Scientist: How does a small helical binder grip strands where greasy side chains lie among charges and exposed backbone? The target is archaeal ribonuclease P protein component 1.

Target: MEGKCYKITKENVLAHELIGLKTSVIESTDPKRVGVKGIILDETQKTFIINSSGVKKIIPKKECVFEFDLNGEKVLIEGKKILKRSEERTKDYRG

Starting binder: QSDEEMLARLYDELLREFRRTGDGRAVRQRFIRFLIRNPRFADDDAASPYFRELIRAIREAEQ

Predicted starting complex, target first:
């Protein structure tokens, strides 16, 4: 629906569904996680499940910084700021 | 057949199955399995819109 903000931007990313977006891990306490990228398949309170070249990878949010490409703009999100499931985040931000 | 046509056909099939069964988890898992089996979509913008639309449709029906 064009009358609502359906595009995810850096201003509203925390209020939006992140499942289905492409992301990259650009920082992590475990350097083996850096460079993991792909579509977010699912989300728990503390993790993303990412399709990394055909392999499901469970990536802890708290320890990572994630890059999203939103409408040609790269947005960095600290995983510790998104420690709820997407369903709970969208409910929280809607009031 | 192109990647876009393949994704569109899958999306339509899964929506029809969802309307028939009401089982949103099952159709979501089928899309995920397709993405795993076709890793070229992991780095491609083509699959994301279809997966997001499927998730949106399931959530709208659950509310």
């Amino acid at each position: 629906m064009e009358g609502k903000c359906y595009k995810i931007t850096k201003e509203n990313v925390l209020a939006h569904e992140l499942i289905g977006l492409k992301t990259s891990v650009i920082e992590s306490t475990d350097p083996k996680r850096v460079g993991v990228k792909g579509i977010i398949l699912d989300e728990t309170q503390k993790t993303f499940i990412i399709n990394s070249s055909g392999v499901k990878k469970i990536i802890p949010k708290k320890e990572c910084v994630f890059e999203f490409d939103l409408n040609g703009e790269k947005v960095l999100i600290e995983g510790k700021k998104i420690l709820k499931r997407s369903e709970e985040r969208t409910k929280d931000y809607r009031g | 057949q192109s990647d876009e046509e393949m994704l569109a056909r899958l999306y339509d099939e899964l929506l029809r199955e969802f309307r028939r069964t009401g089982d949103g988890r099952a159709v979501r898992q089928r899309f995920i399995r397709f993405l795993i089996r076709n890793p070229r979509f992991a780095d491609d913008d083509a699959a994301s819109p279809y997966f997001r639309e499927l998730i949106r449709a399931i959530r709208e029906a659950e509310q």

Colleague: It has to cover the nonpolar surface while finding partners for any polar groups it buries. Every structure and outcome here is computed, not measured.

Scientist: The first trial is A42→S, in a binder loop resting on the target's N51. Which way does binding move?

Colleague: Upward, in the prediction. Serine keeps that contact and hydrogen-bonds to the backbone of target S53, while binder P39 gains contact with target G54. The hydroxyl may steady the loop. This becomes the working design.

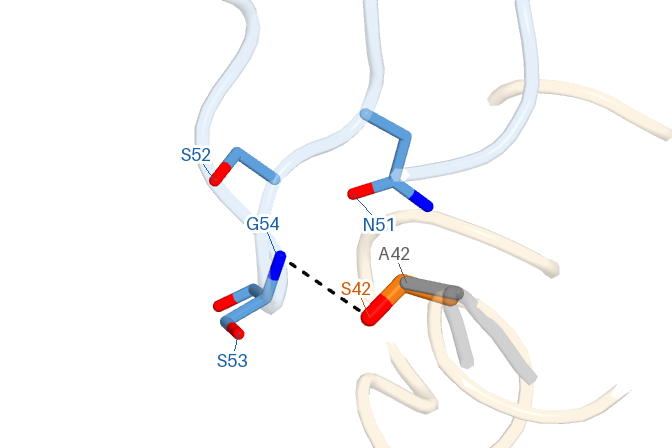
A42→S near target N51, S53 and G54, with the old side chain gray, the new orange and target residues blue. Only one of the repeated predictions is pictured each time, with dashes for its possible hydrogen bonds; the text counts only contacts that most of the models share.

Scientist: Next is R28→W/L35→D/I36→V, in helix 2. These residues respectively pair with target D42, make a backbone hydrogen bond to N51, and touch L41, N51, G54 and K56. Would the binder lose grip?

Colleague: Yes, its predicted grip loosens greatly, leaving no reliable pose. Losing a salt bridge and nonpolar bulk could both matter.

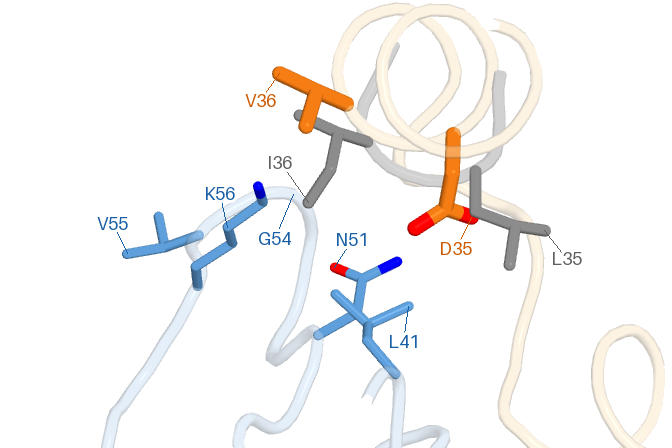
L35→D and I36→V, laid onto the earlier pose, near target L41, N51 and K56.

Scientist: Take I36→V/P39→L/R52→K. Besides I36's contacts, loop residue P39 touches target G54, and R52 in helix 3 hydrogen-bonds to the backbone of target E17 and I19. Better or worse?

Colleague: Far worse, computationally, with no dependable placement. Lysine may not reproduce arginine's hydrogen bonds, but the changes cannot be separated.

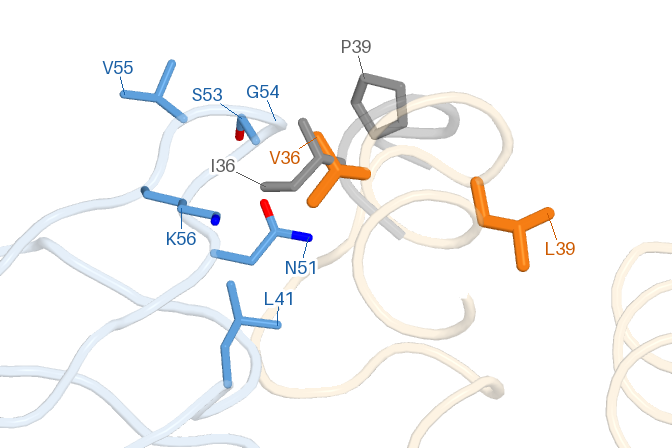
I36→V and P39→L, laid onto the earlier pose, near target L41, S53 and G54.

Scientist: Briefly, R28→E/D45→S/F51→L? R28 pairs with target D42, loop residue D45 with K22, and F51 in helix 3 lies against I19, G20 and L41.

Colleague: It severely impairs predicted binding, and the pose becomes uncertain. Two salt bridges lose a partner and the ring disappears; any could contribute.

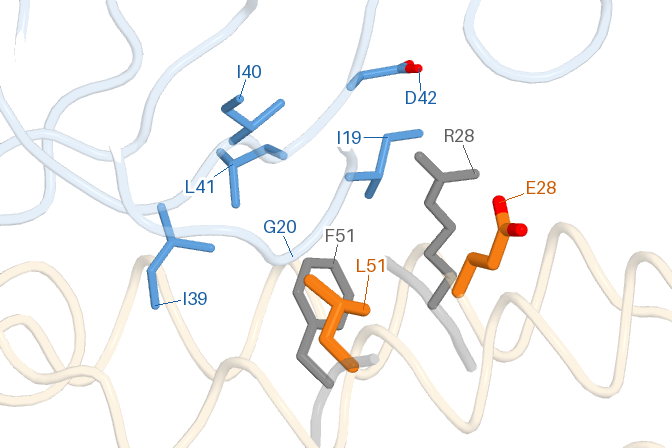
R28→E and F51→L near target I19, L41 and D42.

Scientist: R28→A/S48→P/F51→Y alters two of those positions plus S48, which hydrogen-bonds from helix 3 to the backbone of target G20. Which direction?

Colleague: Steeply downward in the model, without a credible pose. Proline lacks serine's hydroxyl, and tyrosine brings one to a greasy patch, though neither is tested alone.

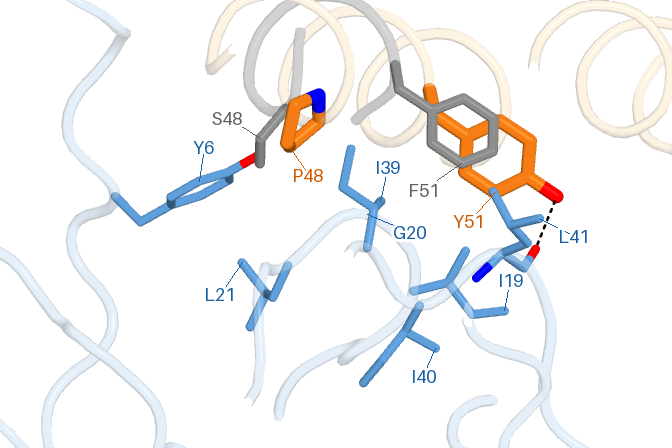
S48→P and F51→Y near target I19, G20 and L41.

Scientist: Q29 in helix 2 has no lasting target contact. Would Q29→E weaken the hold?

Colleague: No, the predicted hold tightens, and the change stays. Glutamate makes no lasting contact either, so the contacts don't explain the gain.

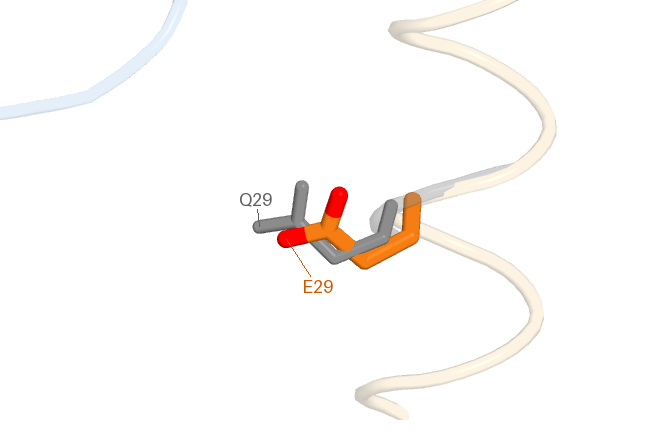
Q29→E, with no target residue close enough to draw.

Scientist: Loop residue D44 only grazes the target's K22 and I39. Is binding better or worse after D44→P?

Colleague: Much worse, the prediction says, with no trustworthy pose. Proline restricts the backbone and might distort the loop.

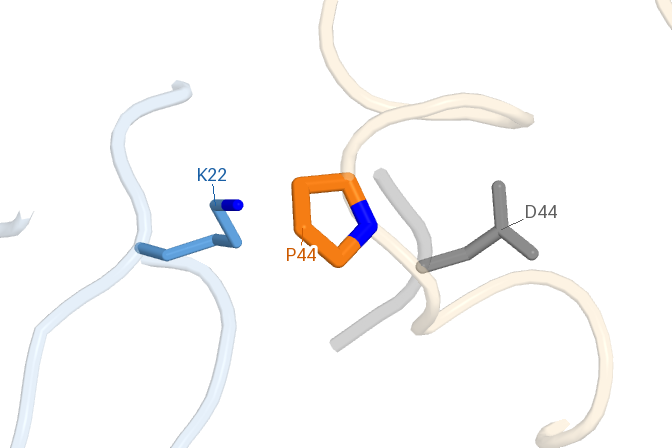
D44→P near target K22.

Scientist: What about P39→T, where the binder's proline meets target S53 and G54?

Colleague: It impairs modelled binding. Threonine retains only S53, and binder S42 loses its contact with target N51 and its backbone hydrogen bond to target I39. Proline probably holds this stretch in shape.

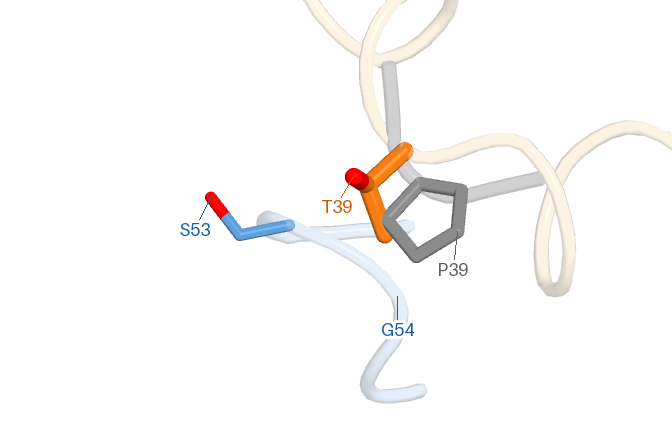
P39→T near target S53 and G54.

Scientist: Where does binding go with D44→F, again at the light contact with target K22 and I39?

Colleague: Far downward, by prediction, and the binder has no clear placement. A large nonpolar ring may not suit this polar loop.

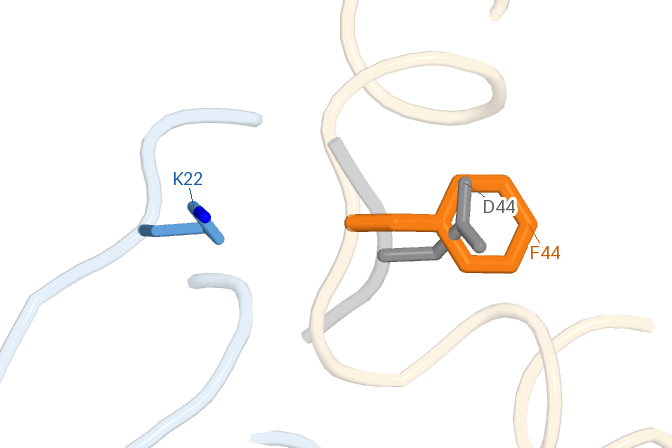
D44→F near target K22.

Scientist: Would F51→L alone cost grip? The ring covers target I19, G20, I39 and L41.

Colleague: Yes, a great deal of predicted grip, and no reliable pose remains. Leucine is also nonpolar, so the ring's breadth and shape seem to matter. This could suffice to explain the earlier combination containing it.

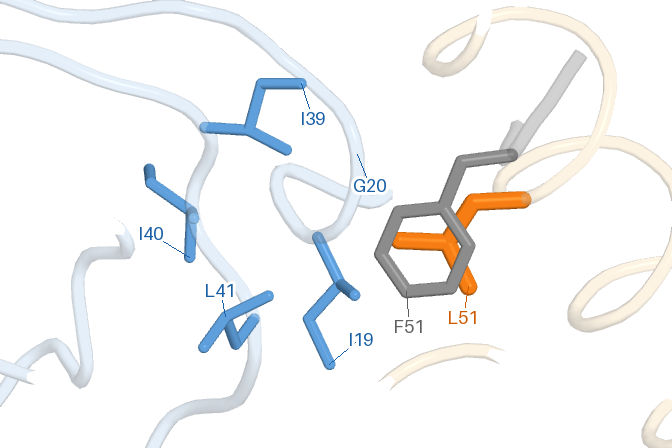
F51→L near target I19, G20, I39 and L41.

Scientist: Consider L35→M/D45→H/I55→V. L35 makes its backbone bond to target N51, D45 pairs with K22, and I55 in helix 3 touches I19. Better or worse?

Colleague: Far worse, as computed. Methionine only brushes target I39, L41 and N51, histidine touches K22 without a salt bridge, and valine meets E17 and I19. Binder P39 loses its contacts, and R28 its bond to the target's L41 backbone. The lost charge pair is one plausible cause.

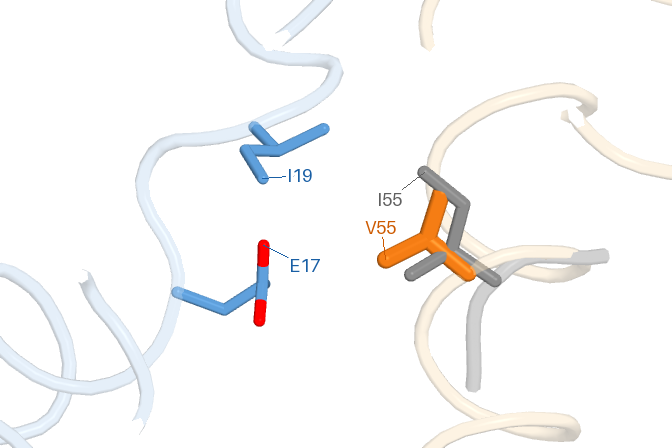
I55→V near target E17 and I19.

Scientist: Briefly, I36→L, against target L41, N51, G54 and K56?

Colleague: It improves predicted binding and joins the working design. Leucine touches the same residues, while binder L35 loses its backbone bond to target N51. Branching farther from the backbone may suit the helix or the surface better, but the contacts don't settle it.

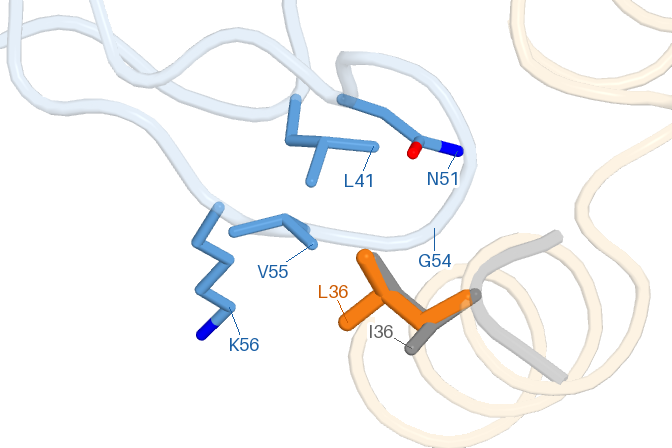
I36→L near target L41, N51, G54 and K56.

Scientist: L36→I/D44→W/D45→P reverses that and replaces the aspartates grazing and pairing with target K22. Which direction?

Colleague: Sharply downward in the prediction, with no convincing pose. Isoleucine supported a pose before, so suspicion falls mainly on the loop changes.

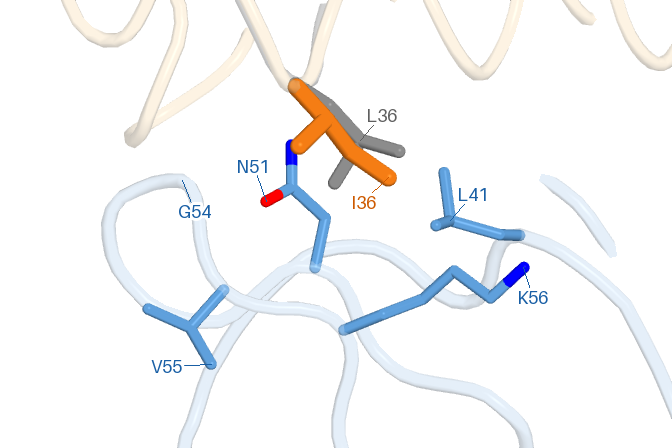
L36→I near target L41, N51, G54 and K56.

Scientist: D44→N/D45→K/F51→L replaces the same aspartates and the ring over target I19 and L41. Would it lose hold?

Colleague: Yes, the modelled hold weakens drastically and the pose is unresolved. Lysine could repel target K22, but F51→L was already damaging alone, so we learn little about the loop.

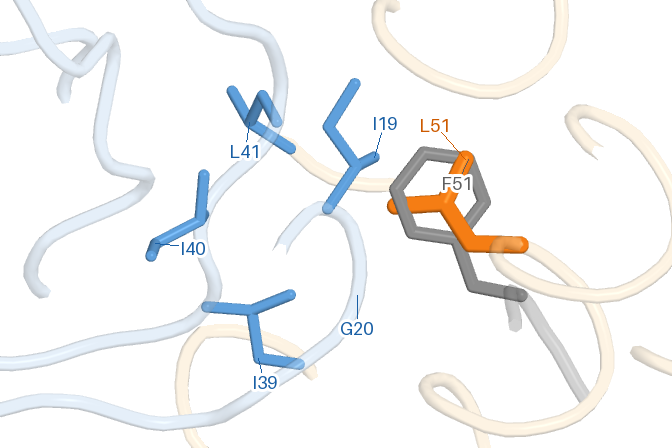
F51→L near target I19, G20, I39 and L41.

Scientist: I32 in helix 2 leans on target L41. Better or worse after I32→V?

Colleague: Neither; predicted binding is similar. Valine still reaches L41, so the extra carbon appears dispensable. The working design keeps isoleucine.

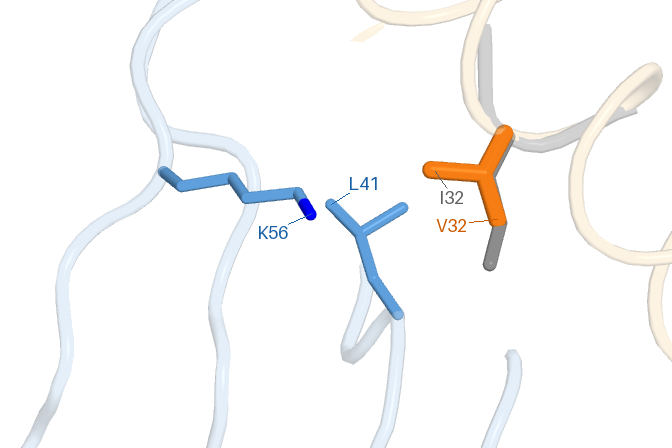
I32→V near target L41 and K56.

Scientist: And S42→A/D43→N/A46→L? Binder S42 touches target N51 and bonds to the backbones of I39 and S53. Loop residue D43 pairs with target K37 and makes a backbone bond to K22. A46 in helix 3 has no regular contact.

Colleague: Essentially no predicted effect, so none is kept. Alanine loses the S53 bond but retains the rest, asparagine trades aspartate's contacts for target G38, and leucine finds no steady partner. Gains and losses might cancel.

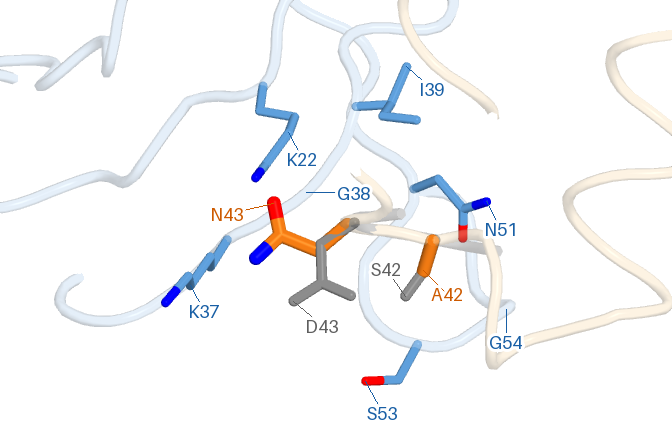
S42→A and D43→N near target K37, G38, N51 and S53.

Scientist: In D12→N/R28→K/D43→N, D12 in helix 1 has no steady contact, R28 binds target D42 and the L41 backbone, and D43 engages target K37 and K22. Which way?

Colleague: Upward, as modelled, and all three are kept. Lysine preserves only the D42 salt bridge, N43 rests on target G38, and N12 stays clear. Binder R59 also loses its pairing with target E87. These contacts don't explain the gain, and no single change can be credited.

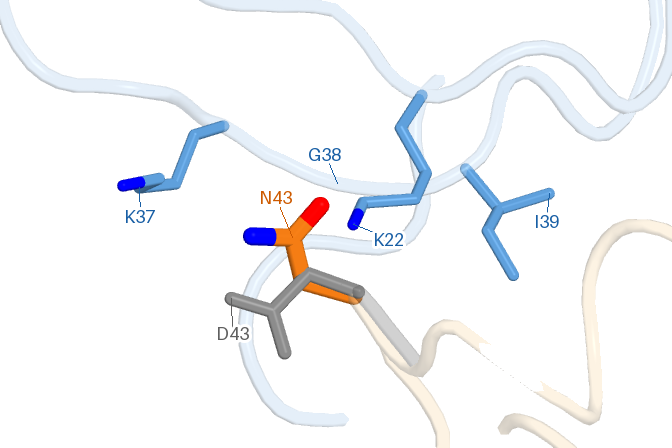
D43→N near target K22, K37, G38 and I39.

Scientist: Would D44→S, where aspartate skims target K22 and I39, loosen the grip?

Colleague: No, the predicted grip stays about level, and aspartate remains. Serine skims the same residues, though binder S48 loses contact with target K22. Given the proline and phenylalanine results, a small polar residue may matter more here than charge.

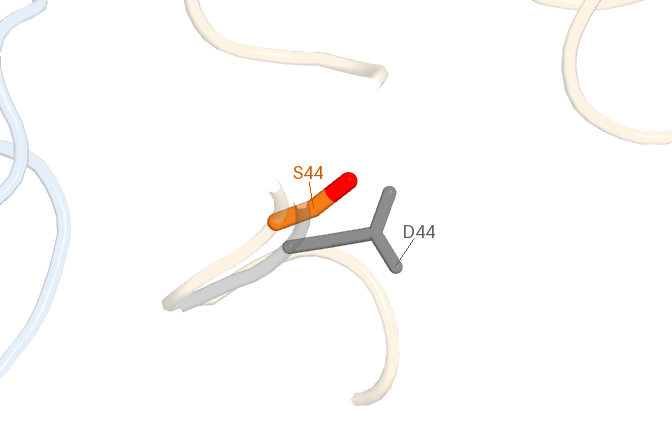
D44→S, with no target residue close enough to draw.

Scientist: Which design comes out best?

Colleague: The one carrying D12→N/R28→K/Q29→E/I36→L/A42→S/D43→N. It is predicted to bind far better than the start, with a confidently modelled interface.

Final binder: QSDEEMLARLYNELLREFRRTGDGRAVKERFIRFLLRNPRFSNDDAASPYFRELIRAIREAEQ

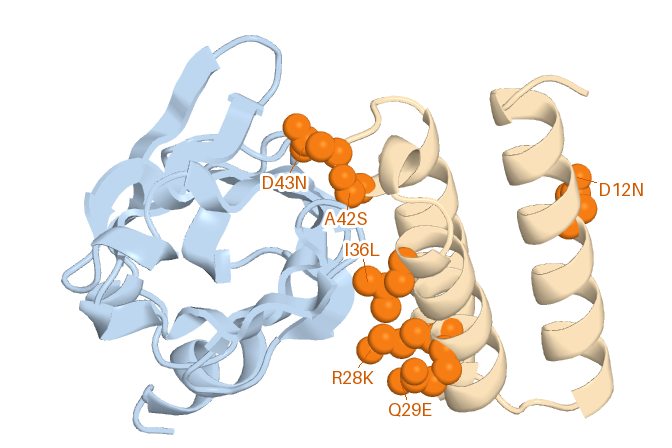
The final complex, with the target pale blue, the binder pale orange and changed side chains as orange spheres.

Scientist: So what does this target want?

Colleague: The predictions favor a nonpolar center: phenylalanine at binder position 51 over target I19, G20, I39 and L41, leucine at 36 beside L41 and N51, and isoleucine or valine at 32. In the loop they favor proline at 39, serine at 42 and a small polar residue at 44. Glutamate at 29 helps for unclear reasons.

Around that center, the best model pairs binder K28, D45 and R59 with target D42, K22 and E17. Binder S48 and R52 hydrogen-bond to target backbone, and I55 covers target I19, though none of these positions is tested alone. The predictions argue most clearly against leucine at 51, proline or phenylalanine at 44, and threonine at 39.